Fitting a helical minibinder to RuvC

The chemical problem at this site is to cover a mostly helical surface where greasy side chains lie among polar and charged ones. A binder has to bury the first kind without leaving the second stripped of water and short of partners. The target is the crossover junction endodeoxyribonuclease RuvC from Alphaproteobacteria, an enzyme that resolves Holliday junctions.

Target sequence: MLGIDPGLQRTGWGIVVQSGIKLSHIAHGTIKTKTSWSAADRLHEIHSGLIEVIANWHPNDASIEQIFVAKGAESALKLGMARGVAMQACAGKGLSLREISARQVKKSVTGTGAADKIQVTAMVEKLLSVKPEGADAADALAIAIAGINKGPDYNPDTLNSEAKTGLARAIEAALAKE

Starting binder: SREKRKARLRRMLGIYLQTERLLSKAKGMIAAGEGDLEDLEEIKAALEFLISIQNSQFAELAEIIKKQRAEEAKQ

A model of the two together, with the target as the first chain:
Amino acid sequence: MLGIDPGLQRTGWGIVVQSGIKLSHIAHGTIKTKTSWSAADRLHEIHSGLIEVIANWHPNDASIEQIFVAKGAESALKLGMARGVAMQACAGKGLSLREISARQVKKSVTGTGAADKIQVTAMVEKLLSVKPEGADAADALAIAIAGINKGPDYNPDTLNSEAKTGLARAIEAALAKE
Amino acid sequence: SREKRKARLRRMLGIYLQTERLLSKAKGMIAAGEGDLEDLEEIKAALEFLISIQNSQFAELAEIIKKQRAEEAKQ
Repeated sequence: MLGIDPGLQRTGWGIVVQSGIKLSHIAHGTIKTKTSWSAADRLHEIHSGLIEVIANWHPNDASIEQIFVAKGAESALKLGMARGVAMQACAGKGLSLREISARQVKKSVTGTGAADKIQVTAMVEKLLSVKPEGADAADALAIAIAGINKGPDYNPDTLNSEAKTGLARAIEAALAKE
Repeated sequence: SREKRKARLRRMLGIYLQTERLLSKAKGMIAAGEGDLEDLEEIKAALEFLISIQNSQFAELAEIIKKQRAEEAKQ
């Protein structure tokens, strides 16, 4: 399970495997961008970095945290595009994709949805016997753990149905002929 | 498998629709004079770049399907 904590400046990633009741850490890291880069160049770096992670570790599934907090519309757009490029890297490589709430991540890792960040990080370190390189990687490993227990895959039919395009209809029609 | 290709295509379509919604919101804010125009124009360009990645990956998936159909027709 690949967990992703998306951010335009820093994107955390972590890979966890479950064998029976045992959780094992495989790898983790952080994809960093510079604020001096254009937003497009920062998205390119995130996309390329995640493609390399997938190529190195061959995950079948990915989990990403749902957006739950933004200060304003512009900040929501920036987080949304960082999240969107991360989702695209995974889906474009054929990974199953899961969205997980912050509350569900806390509950999966600590047993309570009310845990703070320090409690979540401490539990990740204990469960995986690892010292993550930073907070973004620790959060990504927590998302990976929660993703192992998550139900069905990302399904656009369970999202808001307000945005169907002509391209979307053409693709769905092509699917019906398979 | 057919089911795996359908699932991949549905995920990619969902992400494309989310990206288009973000782009529409950025365009709406620019038209309304909301926020920092220079920042919003950069965000718009980045979302257009993300759409270009998505279109390239749709084309790759279409080539995979085309090759698989050609191989099945040879049997």

Every structure and binding outcome here is a computational prediction, not a measurement. The binder has 75 residues and meets the target with two helices. Each trial edits one binder residue in the baseline, the best design so far.

The first trial puts leucine in place of Gln57, which sits on the second helix and hydrogen bonds to the target's His47 and Gln88. Against the target, this variant shows a large loss in predicted affinity. It finds no reliable binding pose. Leucine cannot hydrogen bond through its side chain, so it probably leaves a polar patch covered but unsatisfied.

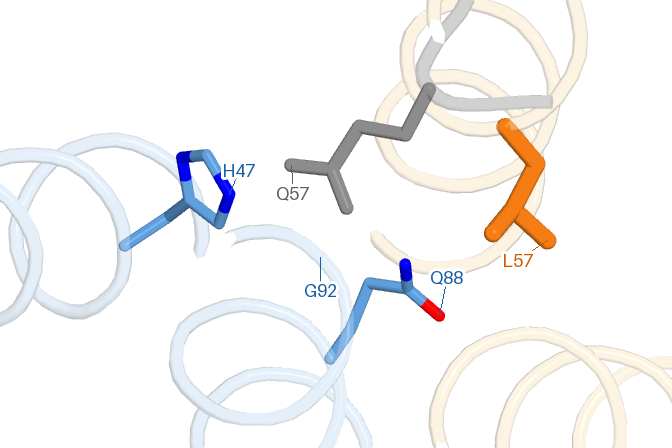
Leucine in place of Gln57, laid onto the earlier pose near target His47, Gln88 and Gly92, with the old side chain gray, the new one orange and target residues blue. Each close-up shows one of several predicted models, with close polar atoms joined by dashes; the description keeps to bonds found in a majority of the models.

Next comes serine in place of Gln57, at the same polar patch. Binding is expected to increase relative to the baseline. Serine keeps a hydrogen bond to the target's Gln88 and lets go of His47. Elsewhere, binder Arg11 gains a hydrogen bond to the target's Leu97 backbone and a salt bridge to Glu99, while binder Asp39 loses its salt bridge to Lys78. A smaller polar group may let the helices settle more comfortably. Ser57 is carried forward.

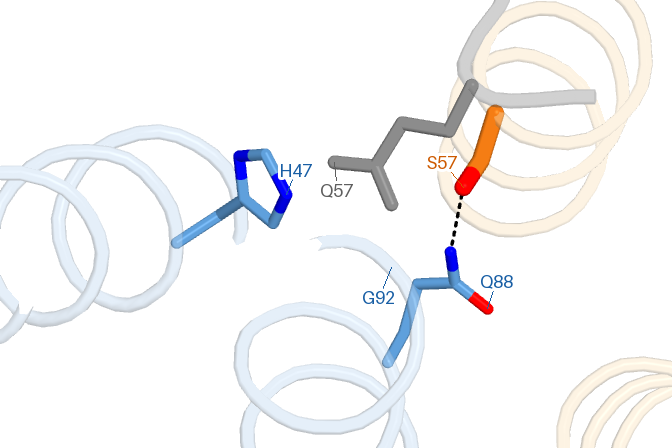
Serine in place of Gln57, with target His47, Gln88 and Gly92.

Another trial puts alanine in place of Leu47, a second-helix residue resting on the target's Met81. The edit is expected to weaken the complex greatly. No dependable pose emerges, and I infer that this spot needs leucine's particular shape, which a lone methyl group cannot supply.

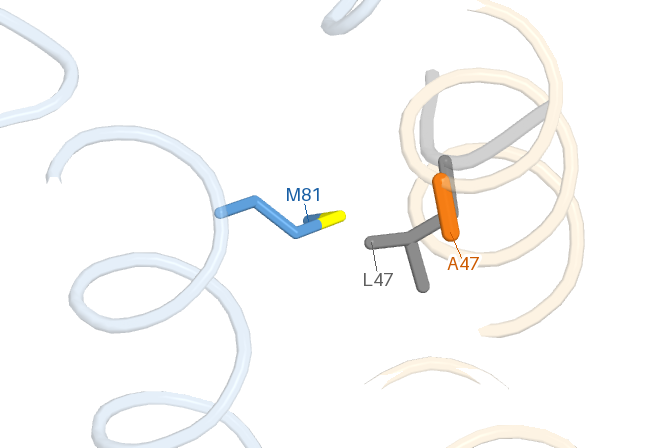
Alanine in place of Leu47, with target Met81.

Methionine in place of Leu47 changes the same contact with the target's Met81. The prediction is that the binder holds far less tightly. Again the pose is uncertain. Being greasy is evidently not enough, and the branched leucine may brace the binder's own helices as well as fitting the target.

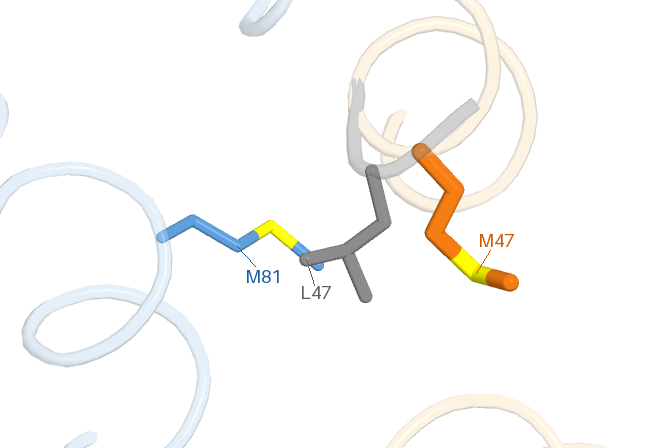
Methionine in place of Leu47, with target Met81.

Glutamine in place of Glu42 removes a charge from the second helix where it lies against the target's Ser38 and Ala39. Predicted binding stays put. Glutamine still touches Ser38 and hydrogen bonds to the Ala39 backbone, while binder Ala46 slips off the target's Met81. The charge seems dispensable, and the baseline keeps glutamate.

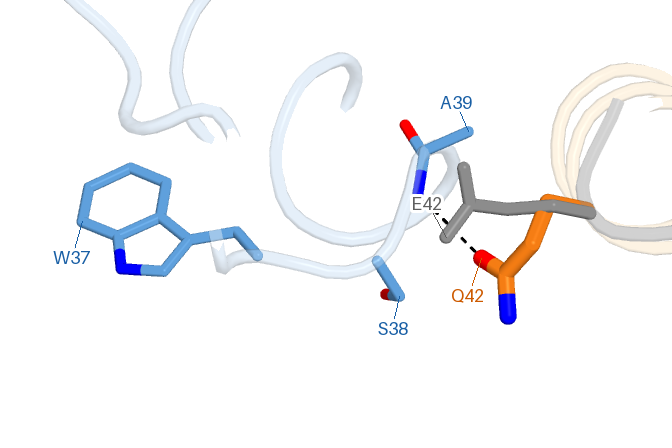
Glutamine in place of Glu42, with target Trp37, Ser38 and Ala39.

Valine in place of Leu50 shortens a second-helix side chain that lies over the target's Gly84, Val85 and Gln88. The computed result is a large loss in affinity. The variant cannot be placed with confidence. A glycine leaves a hollow on a helix surface, and leucine plausibly fits this one in a way the stubbier valine cannot.

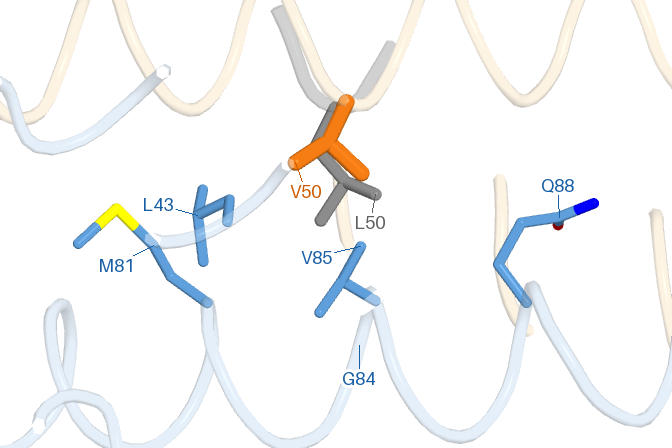
Valine in place of Leu50, with target Leu43, Met81, Gly84, Val85 and Gln88.

On the first helix, valine in place of Gly14 adds a side chain where there is no consistent target contact. Binding is expected to stay level with the baseline. Valine reaches the target's Leu159 and binder Asp39 regains Lys78, but binder Arg11 loses its links to Leu97 and Glu99, and Ala46 leaves Met81. These changes may simply cancel, and the edit is not kept.

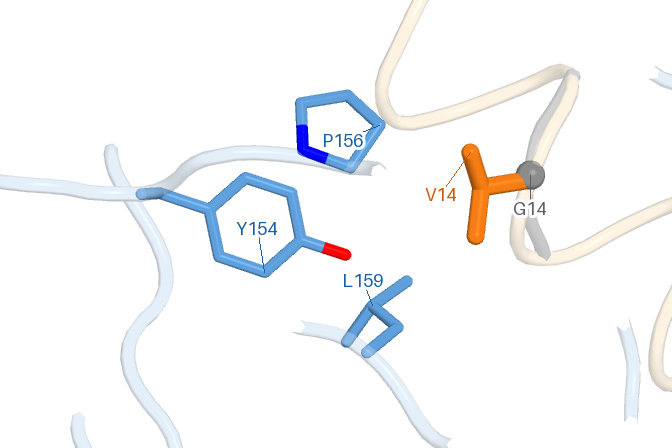
Valine in place of Gly14, with the old binder laid onto the new pose beside target Tyr154, Pro156 and Leu159.

Tyrosine in place of Leu13 enlarges a first-helix residue that touches the target's Ala168. This should leave the modelled complex about as strong as before. The ring lies against the target's Thr158 and Leu159 instead. Binder Arg11 trades its bonds to Leu97 and Glu99 for one to the Leu95 backbone, and binder Gln18 bonds to Tyr154. There seems to be room for bulk but no reward, so leucine stays.

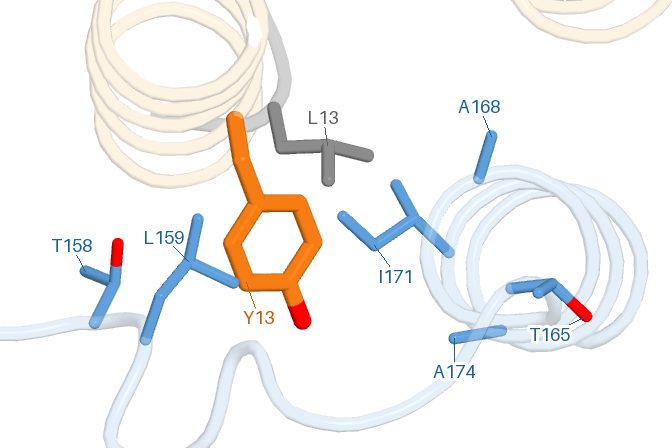
Tyrosine in place of Leu13, with target Thr158, Leu159, Thr165, Ala168, Ile171 and Ala174.

Back on the second helix, threonine in place of Asp39 removes a negative charge close to the target's Glu74. The binder is predicted to hold about as tightly. Threonine only grazes Glu74 and Lys78, and binder Leu40 loses its contact with Glu74. Perhaps water and the nearby lysine already soften the repulsion. The baseline is unchanged.

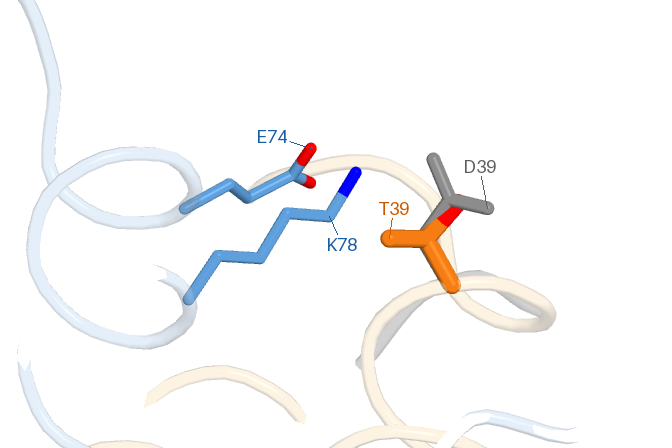
Threonine in place of Asp39, with target Glu74 and Lys78.

Valine in place of Leu13 trims the side chain that meets the target's Ala168. Computed binding holds steady. Valine keeps that contact and adds the target's Ala163, while binder Arg2 hydrogen bonds to the Leu175 backbone. With smaller and larger residues both tolerated, this position looks loosely constrained. Leucine remains.

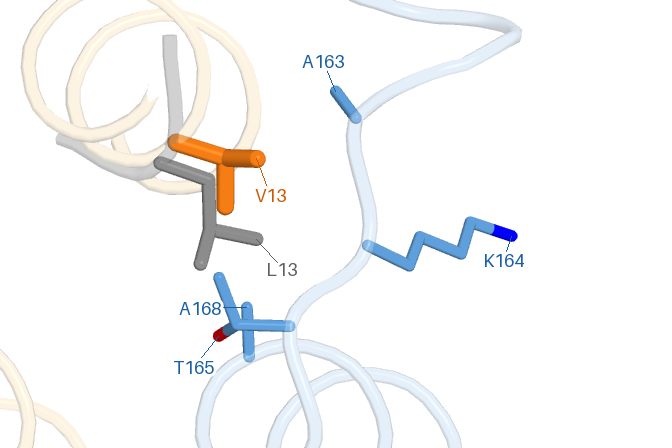
Valine in place of Leu13, with target Ala163, Lys164, Thr165 and Ala168.

Leucine in place of Arg11 replaces a first-helix residue that lies on the target's Leu97, bonds to its backbone, and forms salt bridges with Glu99 and Asp153. The variant shows essentially no change in predicted affinity. Leucine nestles against the target's Ala91, Leu97 and Tyr154, and binder Gln18 bonds to Tyr154. Hydrophobic burial apparently makes up for the polar links, since exposed salt bridges are often worth little. Arginine is retained.

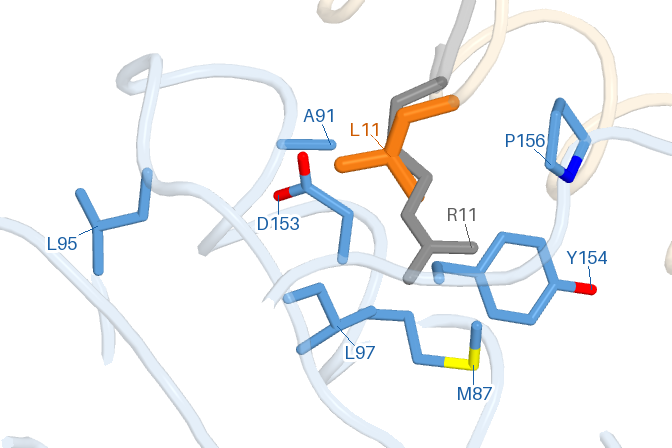
Leucine in place of Arg11, with target Met87, Ala91, Leu95, Leu97, Asp153, Tyr154 and Pro156.

Glutamate in place of Asn55 alters a second-helix position with no persistent target contact. Binding is expected to rise above the baseline. The longer side chain reaches the target's Leu167. On the first helix, binder Arg5 and Lys6 settle against the target's Glu178 and Leu9 against Ala174, while Arg8 loses its bond to the Gly92 backbone and Met12 leaves Ala91. Glutamate makes no salt bridge to the target, so the benefit may come from its aliphatic stem and its greater liking for a helix. Glu55 joins Ser57 in the baseline.

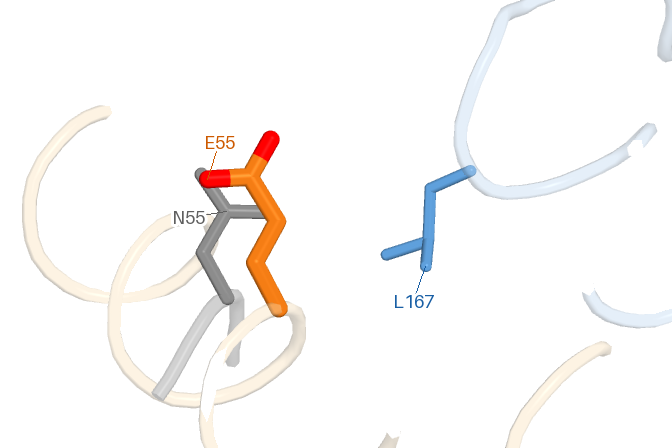
Glutamate in place of Asn55, with target Leu167.

Tyrosine in place of Leu50 brings a ring to the contact with the target's Gly84, Val85 and Gln88. The complex is expected to be much weaker. Tyrosine touches Val85 and Gln88 but misses Gly84. Although binder Glu42 gains the target's Ser38, binder Ala46 and Phe49 both lose the target's Leu43, and Phe49 also loses Ala40. The ring probably fits the hollow poorly and pries the neighboring helix turn away.

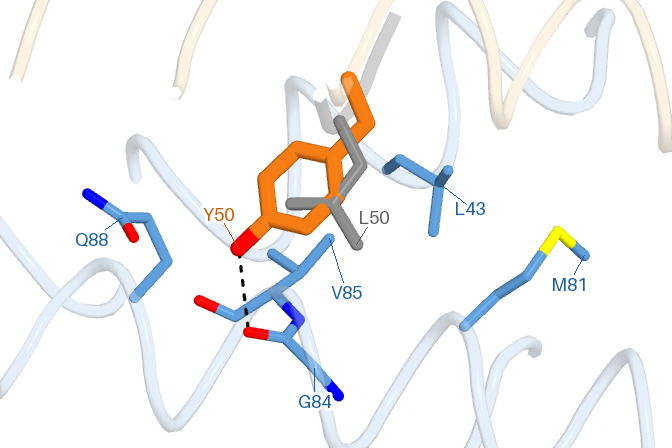
Tyrosine in place of Leu50, with target Leu43, Met81, Gly84, Val85 and Gln88.

Methionine in place of Leu9 changes a first-helix contact with the target's Ile171, Ala174 and Leu175. Predicted binding is about as tight as before. Methionine keeps Ala174 and Leu175 and swaps Ile171 for Glu178. Among other shifts, binder Arg2 gains a salt bridge to Glu178 and binder Phe58 loses Ala174. This stretch of target helix seems to accept either greasy shape, and the baseline stands.

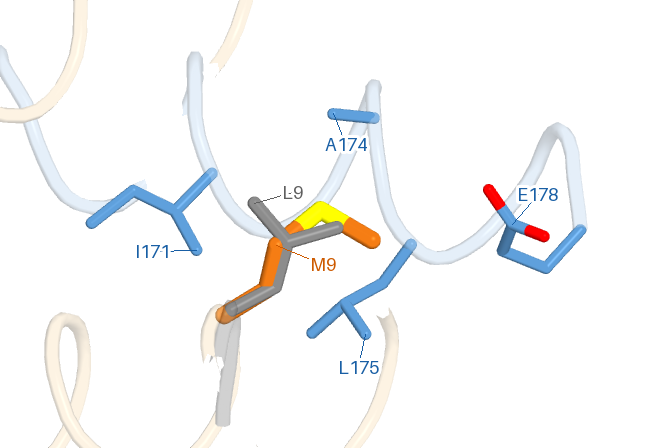
Methionine in place of Leu9, with target Ile171, Ala174, Leu175 and Glu178.

Serine in place of Leu50 puts a small polar group over the target's Gly84, Val85 and Gln88. Modelled binding goes down sharply. Serine scarcely reaches the target's Leu43 and Val85, and new contacts from binder Glu42 to Ser38 and Ala39 do not compensate. Taken with valine and tyrosine, this suggests a hollow with strict demands on size and shape.

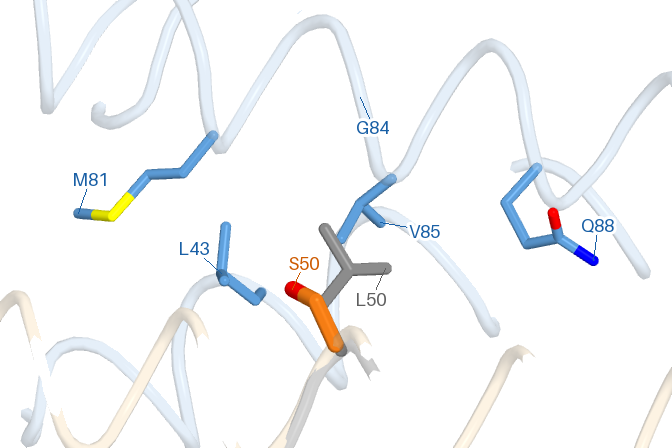
Serine in place of Leu50, with target Leu43, Met81, Gly84, Val85 and Gln88.

The best design overall carries serine in place of Gln57 and glutamate in place of Asn55. It is predicted to bind better than the starting design, with a confidently modelled interface.

Final binder: SREKRKARLRRMLGIYLQTERLLSKAKGMIAAGEGDLEDLEEIKAALEFLISIQESSFAELAEIIKKQRAEEAKQ

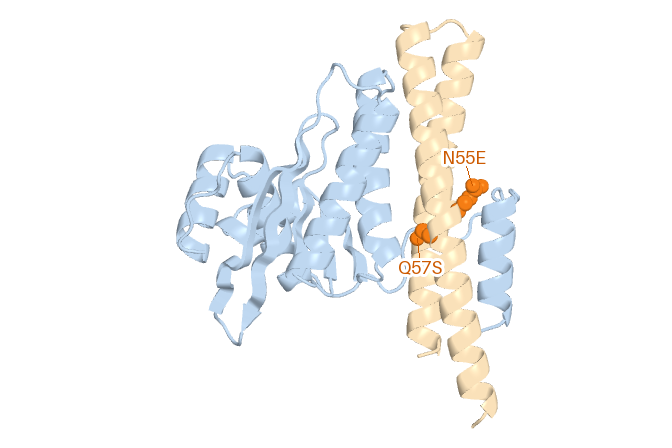
The whole final complex, with the target pale blue, the binder pale orange and the side chains that differ from the start as orange spheres.

What the predictions favor for this target is a closely fitted hydrophobic center on the binder's second helix, with Leu47 on the target's Met81 and Leu50 over Gly84, Val85 and Gln88. Binder Ile43, Phe49 and Phe58 extend that surface, though no trial tests them. Beside it, the models prefer a small hydrogen-bonding residue at binder position 57, facing the target's Gln88, and glutamate at 55, reaching Leu167. Binder positions 9, 11, 13, 14, 39 and 42 tolerate the alternatives tried, with no clear predicted gain from extra contacts or altered charge. The things to avoid are shrinking, enlarging or reshaping the two central leucines, and putting a purely greasy side chain against the target's His47 and Gln88.